Mutating a Nanobody Against the Chemotaxis Phosphatase CheX

The nanobody covered a largely helical surface of the chemotaxis phosphatase CheX from Paucidesulfovibrio. An aspartate and a glutamate projected from one helix, alongside small nonpolar and polar side chains. A neighboring helix supplied a leucine and a phenylalanine, and a loop added another phenylalanine and a proline. All structures and binding effects described here came from computation, not from measurement.

Target sequence: MVMDVKEAVHSAVSATMEEMFFLEPQASDFLWSKVRVLEPCTGSVTMAFPRTLLIQAAHGLFGEQERIREQMLWDTLAEVVNTVAGRIMSNLLPPDSTFRLSVPESGTGWPAKDGEPILYMTDGGGFVVMTDGLADCSE

Starting nanobody: QVQLQESGGGLVQAGGSLRLSCAASGNTNSISGMGWYRQAPGKEREFVAAISINGNTYYADSVKGRFTISRDNAKNTVYLQMNSLKPEDTAVYYCASNLLIYWGQGTQVTVSS

Structure prediction before any mutation:
């Protein structure tokens, strides 16, 4: 078995934190959102963010002085996933192509594995992207 | 890409009302939530109101109760109803979408005392 390097790192960090502190990273510390491609193909884009990174993103949208409420985090995450998915589709499809995306679905904790996770790192923390079924969109 | 066009700005007396519109065109298949931001001379741009992709609305404290944001998805248009206007609301109002990636050119709102 050969894990993707980024998946392996995530698994190792999570396991170490659990064993060292008798804690798993709290499921409520992560939020995920998924957008499904409805046309012209079937596929999905899922992203998972720690709460702290989403709070930073929400301040970018609503202002640094704003108190960030829970719904703002969910809406911020939905905005990110929808924007990323739309850009992915625009890259995969010929110019002037149309596509249709679902309304994002979201949840707490770690999302069901739906494609190979890729870890992205920012100064504010890391987040994960998983895509599934998108190769069929470019046929 | 997406293009945003504001309209509805103008001169109004304090206590009056204006309705701003922001129409989106171009590749509208990927339009997400939309919002209004404003910038007064010599000040930084500030958040005014937003409507999310999920339909939830948000308002800056300074406009809450006076301004209402709404959206017509069929027309890809967002509206800002501004009531009980104050001189402090004088600014250029911009609409923006998709994590502030797309912006309109702005529309001037001037509230005289």
């Amino acid at each position: 078995m050969v894990m993707d390097v980024k998946e392996a790192v995530h698994s190792a960090v999570s396991a170490t934190m659990e064993e060292m502190f008798f804690l798993e990273p709290q499921a409520s510390d992560f939020l995920w959102s998924k957008v499904r491609v409805l046309e012209p193909c079937t596929g999905s884009v899922t992203m998972a963010f720690p709460r702290t990174l989403l709070i930073q993103a929400a301040h970018g949208l609503f202002g640094e002085q704003e108190r960030i409420r829970e719904q703002m985090l969910w809406d911020t995450l939905a905005e990110v996933v929808n924007t990323v998915a739309g850009r992915i589709m625009s890259n995969l499809l010929p110019p002037d192509s149309t596509f249709r995306l679902s309304v994002p679905e979201s949840g707490t904790g770690w999302p069901a594995k739906d494609g190979e996770p890729i870890l992205y790192m920012t100064d504010g923390g890391g987040f994960v992207v998983m895509t599934d079924g998108l190769a069929d969109c470019s046929e | 890409q997406v293009q945003l066009q504001e309209s509805g700005g103008g001169l109004v007396q304090a206590g009056g009302s204006l309705r701003l519109s922001c129409a989106a065109s171009g590749n509208t298949n990927s339009i997400s939530g939309m919002g209004w931001y404003r910038q007064a001379p010599g000040k930084e741009r500030e958040f005014v109101a937003a409507i999310s992709i999920n339909g939830n609305t948000y308002y800056a404290d300074s406009v809450k109760g006076r301004f209402t944001i709404s959206r017509d998805n069929a027309k890809n248009t967002v509206y800002l109803q501004m009531n009980s206007l104050k001189p402090e609301d004088t600014a250029v109002y911009y609409c923006a979408s998709n994590l502030l990636i797309y912006w309109g050119q702005g529309t001037q709102v001037t509230v005289s005392s």

Residues were numbered sequentially along each chain, without an antibody scheme. Of the nanobody's three binding loops, CDR1 met target Glu79, Asn82 and Phe99, CDR2 gathered around target Asp75, and CDR3 lay over target Leu61 and Thr83. Each step mutated the working design, meaning the best design so far, and was compared with it.

1. Binder Ile53, in CDR2, was mutated to Asn. The isoleucine had rested against target Ala78, Asn82 and Pro104, with its backbone hydrogen-bonded to Glu79. Predicted binding after the mutation was weaker. The asparagine only grazed target Asn82, and binder Tyr58 lost its hydrogen bond to the backbone of target Gln71. A polar amide probably could not replace the hydrocarbon covering this patch, and Ile53 stayed.

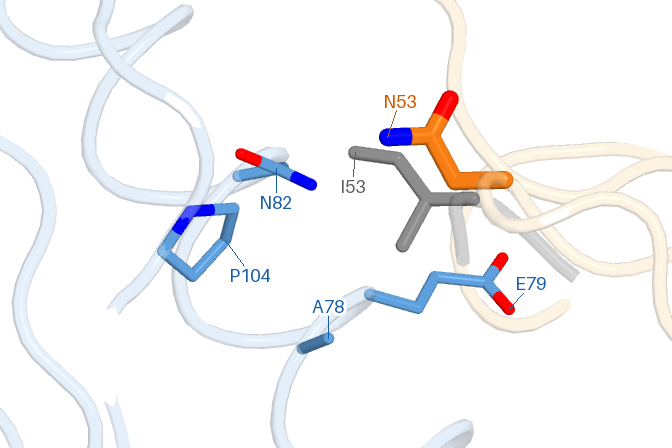
Binder Ile53 to Asn, with the old side chain gray, the new one orange, and target Ala78, Glu79, Asn82 and Pro104 blue. Dashes in these pictures mark polar contacts in a single prediction; only those that persist from model to model count as bonds in the text.

2. Binder Asn56, in CDR2, was mutated to Tyr. It had touched target Gln71 and Asp75, hydrogen-bonding to the latter. Modelled in complex with the target, the variant seemed no different as a binder. Tyrosine kept both contacts without the hydrogen bond, which suggested that the bond was dispensable. The mutation was not kept.

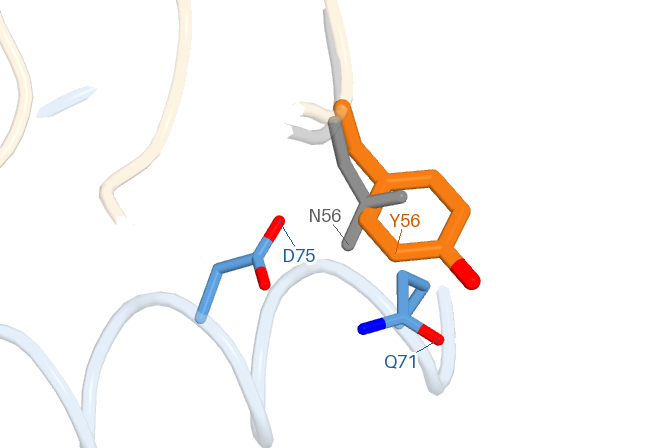
Binder Asn56 to Tyr, beside target Gln71 and Asp75.

3. Binder Tyr58, in CDR2, was mutated to Glu. It had lain against target Phe62, Gln71, Met72 and Asp75, hydrogen-bonding to Asp75 and the Gln71 backbone. As for computed binding, it was essentially unaffected. Glutamate still touched target Phe62 and Met72 and formed a salt bridge with Arg69, which may have offset the lost bonds. Tyr58 remained.

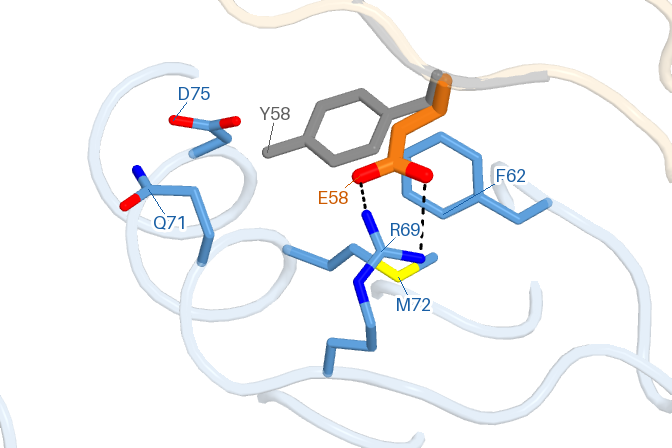
Binder Tyr58 to Glu, among target Phe62, Arg69, Gln71, Met72 and Asp75.

4. Two CDR2 mutations came together, Ser52 to Arg and Tyr58 to Leu. Both old residues had hydrogen-bonded to target Asp75, and the tyrosine had also covered target Phe62, Gln71 and Met72. Predicted binding went down sharply, and the pair was discarded. The complex could not be modelled reliably, so no contacts explained the loss. Arginine may have been too bulky for the serine's place, but it was never tried alone.

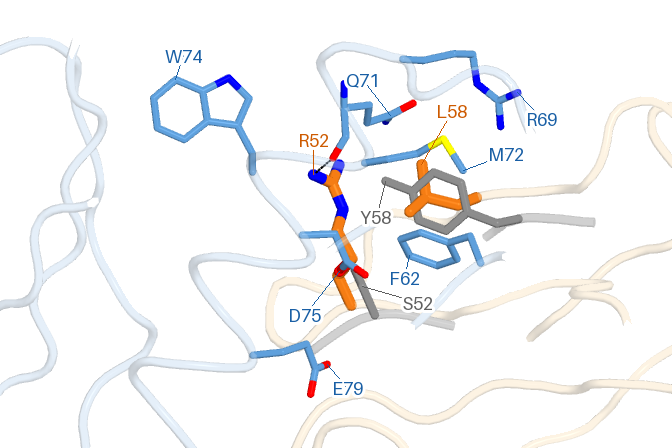
Binder Ser52 to Arg and Tyr58 to Leu, near target Phe62, Met72, Asp75 and Glu79.

5. Binder Asn54, a CDR2 residue hydrogen-bonded to target Asp75, was mutated to Leu. Relative to the working design, this made the nanobody a better predicted binder. Leucine lay against target Asp75 and Ala78. Because other binder residues already offered the aspartate hydrogen bonds, covering the nonpolar alanine was plausibly worth more than another such bond. Leu54 entered the working design.

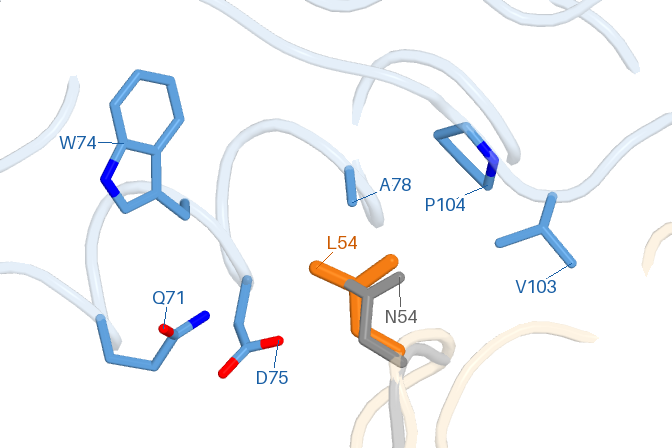
Binder Asn54 to Leu, near target Trp74, Asp75, Ala78 and Pro104.

6. Binder Ile53, in contact with target Ala78, Glu79, Asn82 and Pro104, was mutated to Trp. The model suggested that this rendered the nanobody less potent at binding. Tryptophan reached target Val35 but gave up both the packing and the backbone hydrogen bond with Glu79. The site apparently needed a particular shape as well as a nonpolar side chain, and Ile53 was retained.

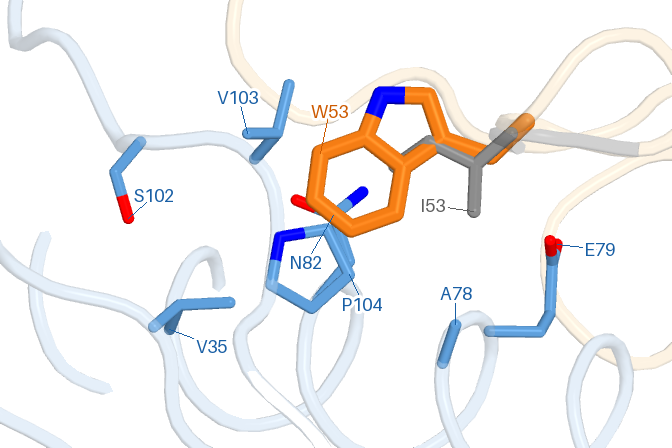
Binder Ile53 to Trp, among target Val35, Ala78, Glu79, Asn82 and Pro104.

7. Binder Ile31, a CDR1 residue that only brushed target Asn82, was mutated to Leu. Computed binding afterward was stronger. Leucine touched the target no more than before, but binder Asn29 gained a hydrogen bond to the backbone of target Phe99. The benefit was perhaps indirect, arising from a small adjustment of the loop. Leu31 was carried forward.

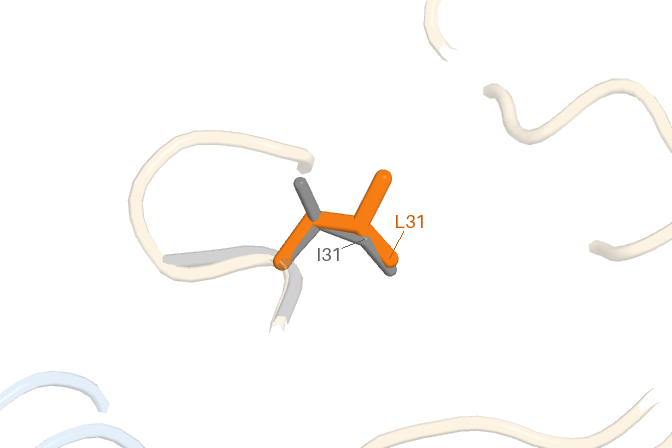
Binder Ile31 to Leu, with no target residue near enough to draw.

8. Binder Ser32, in CDR1, was mutated to Gly, and Ser52 to Thr. The serines had hydrogen-bonded to target Glu79 and Asp75, respectively. Modelled with the target, this variant appeared to be a stronger binder. Gly32 only skimmed target Glu79 and Asn82, while Thr52 preserved the bond and packing with target Asp75. These contacts did not explain the gain, and neither mutation could be credited alone. Both joined the working design.

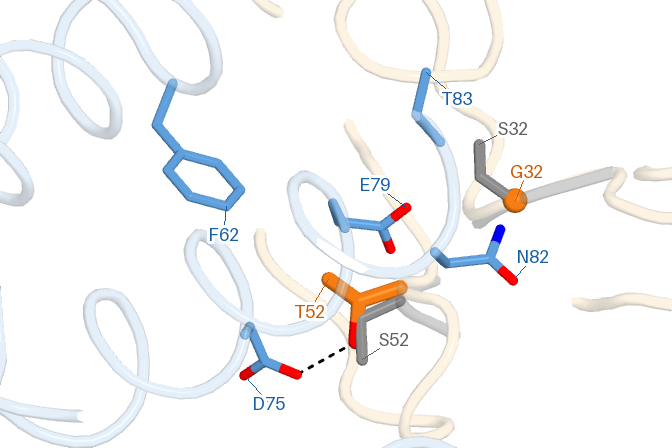
Binder Ser32 to Gly and Ser52 to Thr, near target Phe62, Asp75, Glu79 and Asn82.

9. Binder Thr52 was mutated to Asn, and Asn98, in CDR3, to His. They had hydrogen-bonded to target Asp75 and Thr83, respectively. With this pair, predicted binding suffered greatly. Asn52 bonded instead to target Glu79 and the Asp75 backbone, His98 touched target Thr83 without a hydrogen bond, and binder Leu54 lost its contact with target Asp75. A disturbed fit along the helix may have been responsible, and both mutations were dropped.

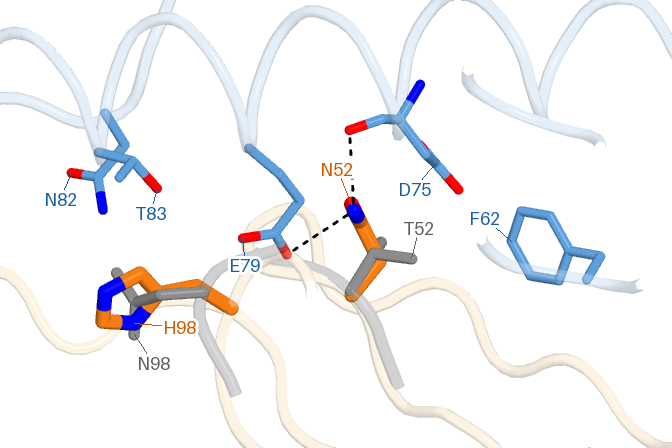
Binder Thr52 to Asn and Asn98 to His, near target Asp75, Glu79 and Thr83.

10. Binder Leu54 was mutated to Phe, and Ile101, in CDR3, to Pro. The leucine had covered target Asp75 and Ala78, while the isoleucine had lightly touched target Thr83 and Arg87. Computed binding fell steeply. Phe54 additionally reached target Val103, but binder Tyr37 and Asn98 lost their hydrogen bonds to the target's Leu61 backbone and Thr83. Proline may have distorted CDR3, or the larger ring may have shifted the binder. Neither was kept.

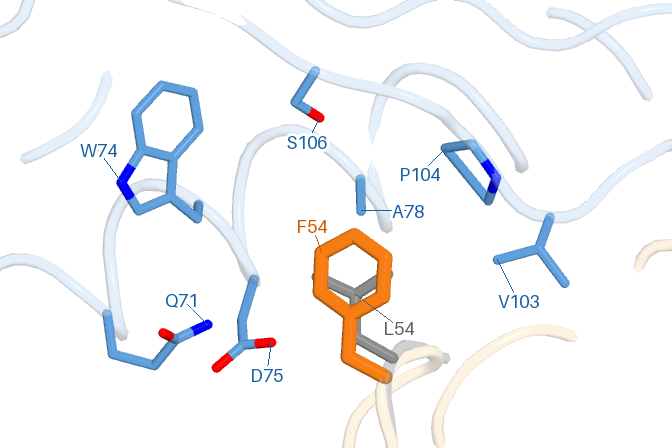
Binder Leu54 to Phe, near target Asp75, Ala78 and Val103.

11. Binder Leu31 was mutated to Arg, and Leu99, in CDR3, to Gln. The first had scarcely met target Asn82, whereas the second had nestled among target Leu61, Glu79, Val80 and Thr83. The pair made the nanobody a far poorer predicted binder than the working design. Arg31 remained peripheral, and Gln99 held only target Leu61 and Val80. An amide was probably ill suited to that partly nonpolar site, although arginine could also have contributed. Both leucines stayed.

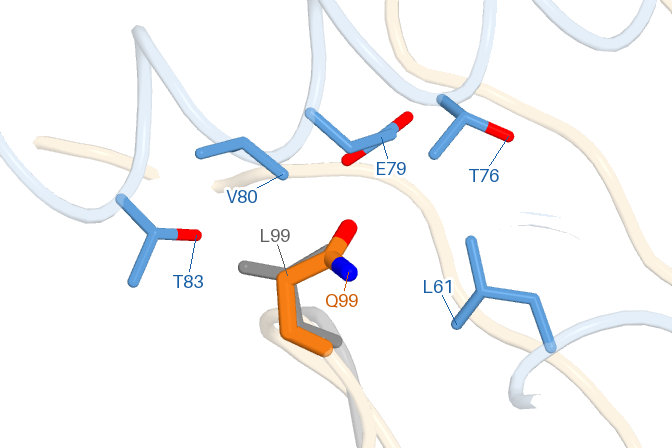
Binder Leu99 to Gln, among target Leu61, Glu79, Val80 and Thr83.

12. Binder Tyr58, which touched target Phe62 and Met72 and hydrogen-bonded to Asp75, was mutated to Phe. The model suggested that the nanobody was left about equally potent at binding. The ring kept its packing and also met target Gln71, so the hydroxyl's bond appeared to matter little, in agreement with step 3. The working design was unchanged.

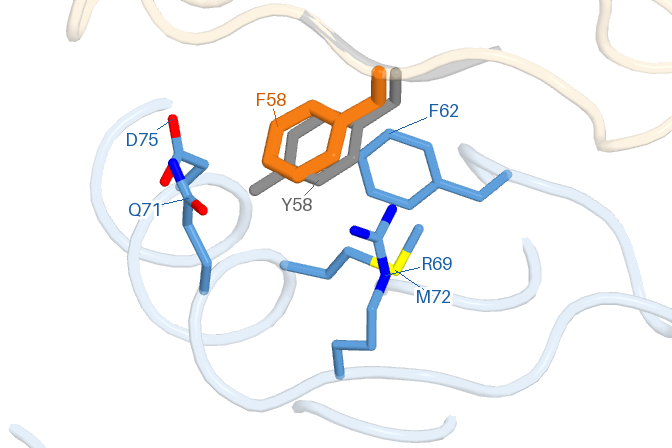
Binder Tyr58 to Phe, among target Phe62, Gln71, Met72 and Asp75.

13. Binder Leu100, a CDR3 residue resting on target Leu61, was mutated to Phe. Predicted binding after this change was weaker. The ring touched target Gly60 as well as Leu61, while binder Leu99 lost contact with target Val80 and Thr83. The extra bulk may have been awkward to accommodate, and the mutation was set aside.

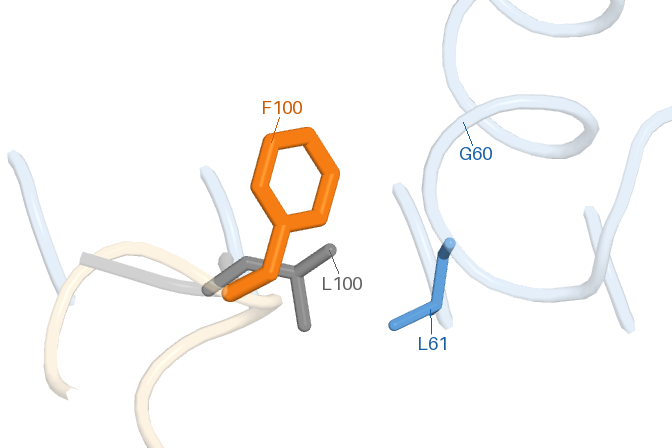
Binder Leu100 to Phe, beside target Gly60 and Leu61.

14. Binder Leu100, still against target Leu61, was next mutated to Ser. The modelled variant seemed to bind about as well as the working design. Serine made only a glancing contact with target Leu61. Binder Leu99 again lost target Val80 and Thr83, though it gained Phe62, so that loss alone was unlikely to explain step 13. The leucine at position 100 appeared dispensable, but it stayed.

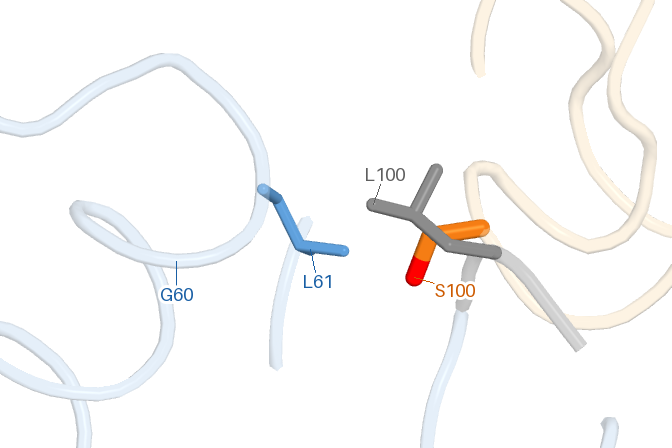
Binder Leu100 to Ser, beside target Gly60 and Leu61.

15. Binder Leu31 was mutated to Val, and Leu54 to Thr. The former had brushed target Asn82, and the latter had covered target Asp75 and Ala78. In this case, computed binding suffered. Val31 remained marginal, Thr54 traded the packing for a hydrogen bond to target Asp75, and binder Thr52 lost its own bond to that residue. This fitted a preference for leucine at position 54, though valine's share was unknown. Neither mutation was adopted.

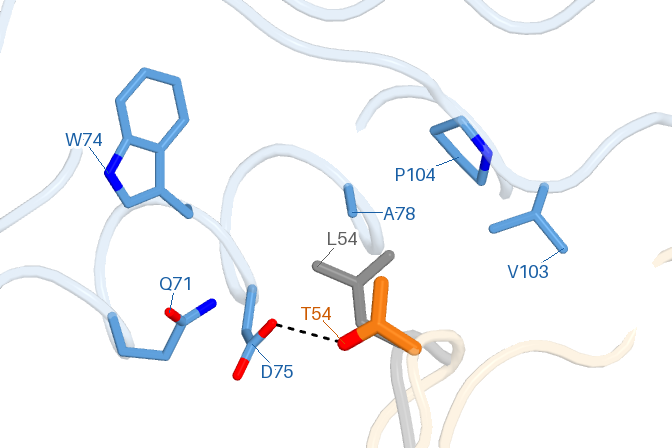
Binder Leu54 to Thr, near target Trp74, Asp75 and Ala78.

16. Binder Ser30, in CDR1, was mutated to Val, and Leu54 back to Asn. The serine had touched target Phe99 and bonded through its backbone to Asn82, while the leucine had lain on target Asp75 and Ala78. Predicted binding went far down. Val30 touched target Gly86 and Phe99 but lacked the backbone bond, and Asn54 exchanged packing for a bond to target Asp75. Step 5 implied that the reversion caused some of the loss, and valine may have added to it. The pair was rejected.

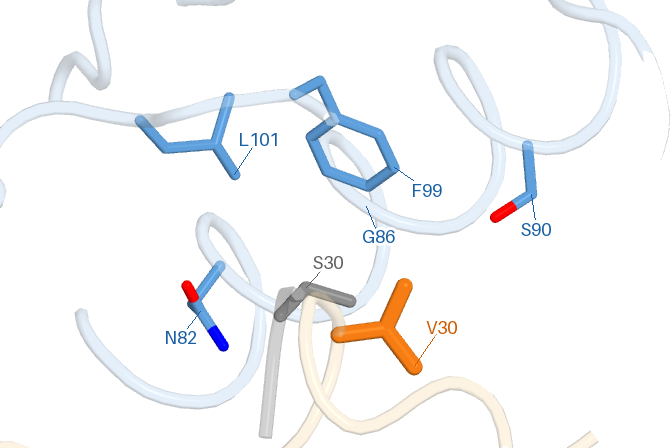
Binder Ser30 to Val, near target Asn82, Gly86 and Phe99.

17. Binder Gly33, in CDR1, was mutated to Phe, and Asn98 to Gln. The glycine backbone had hydrogen-bonded to target Glu79, and the asparagine to target Thr83. Relative to the working design, the result was a roughly equivalent predicted binder. Phe33 kept the backbone bond and lay against target Leu61, Phe62 and Glu79. However, Gln98 lacked the bond to target Thr83, and binder Ile53 lost its hold on target Glu79. Gains and losses may have cancelled, and the pair was not kept.

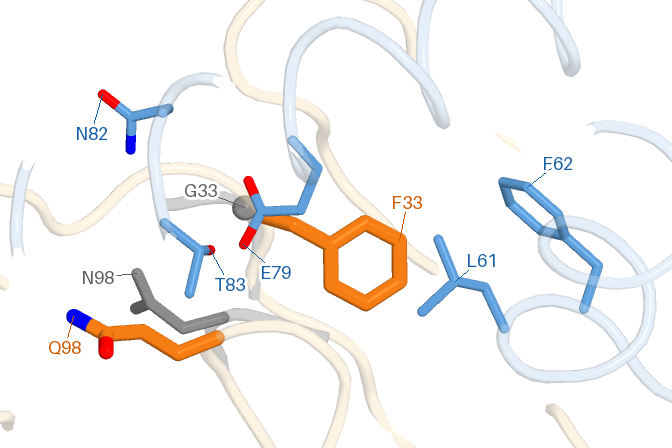
Binder Gly33 to Phe and Asn98 to Gln, near target Leu61, Phe62, Glu79 and Thr83.

18. Binder Leu100, in contact with target Leu61, was mutated to Ile. The model suggested that this left binding potency much the same. Isoleucine maintained the contact, while binder Leu99 exchanged target Val80 and Thr83 for Phe62, as in step 14. The position seemed tolerant of side chains no larger than leucine, and the working design stood.

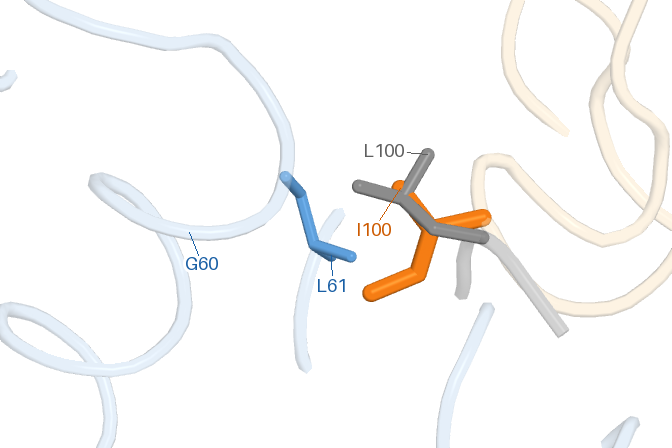
Binder Leu100 to Ile, beside target Gly60 and Leu61.

The best design overall was the one reached in step 8, carrying Ile31 to Leu, Ser32 to Gly, Ser52 to Thr and Asn54 to Leu. It was predicted to bind far better than the starting nanobody, and its interface was modelled with confidence.

Final nanobody: QVQLQESGGGLVQAGGSLRLSCAASGNTNSLGGMGWYRQAPGKEREFVAAITILGNTYYADSVKGRFTISRDNAKNTVYLQMNSLKPEDTAVYYCASNLLIYWGQGTQVTVSS

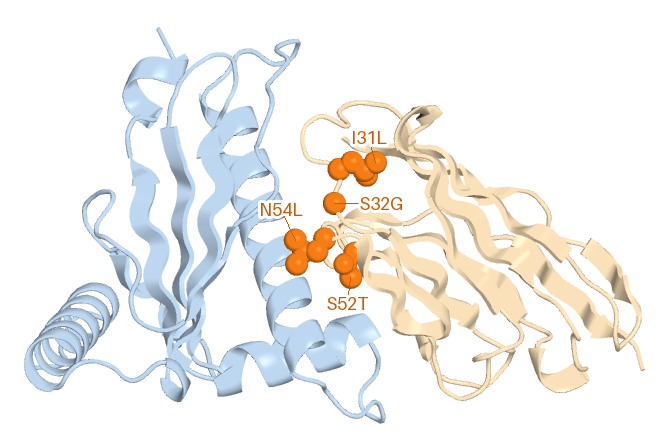
The final complex, with the target pale blue, the binder pale orange and the side chains that differ from the start as orange spheres.

The predictions favored a binder that combined hydrogen bonds to target Asp75 and Glu79 with medium-sized aliphatic side chains nearby. Binder Ile53 covered target Ala78 and Pro104, binder Leu54 covered target Asp75 and Ala78, and binder Leu99 sat among target Leu61, Val80 and Thr83. A small hydroxyl side chain at binder position 52 engaged target Asp75, while the backbones of binder Gly33 and Ile53 held target Glu79. In CDR1, Leu31 was favored despite making little contact, and Gly32 was favored in combination with Thr52. Binder positions 56 and 58 were more forgiving, as was position 100 apart from phenylalanine.

The predictions disfavored asparagine or tryptophan at binder position 53, and asparagine in place of Leu54. Less certainly, because they were tried only in pairs, they also argued against Arg or Asn at 52, Thr or Phe at 54, Val at 30, Arg or Val at 31, His at 98, Gln at 99 and Pro at 101. On this surface, larger rings that reached additional target residues brought no predicted gain, and a close aliphatic fit beside the acidic residues was the better guide.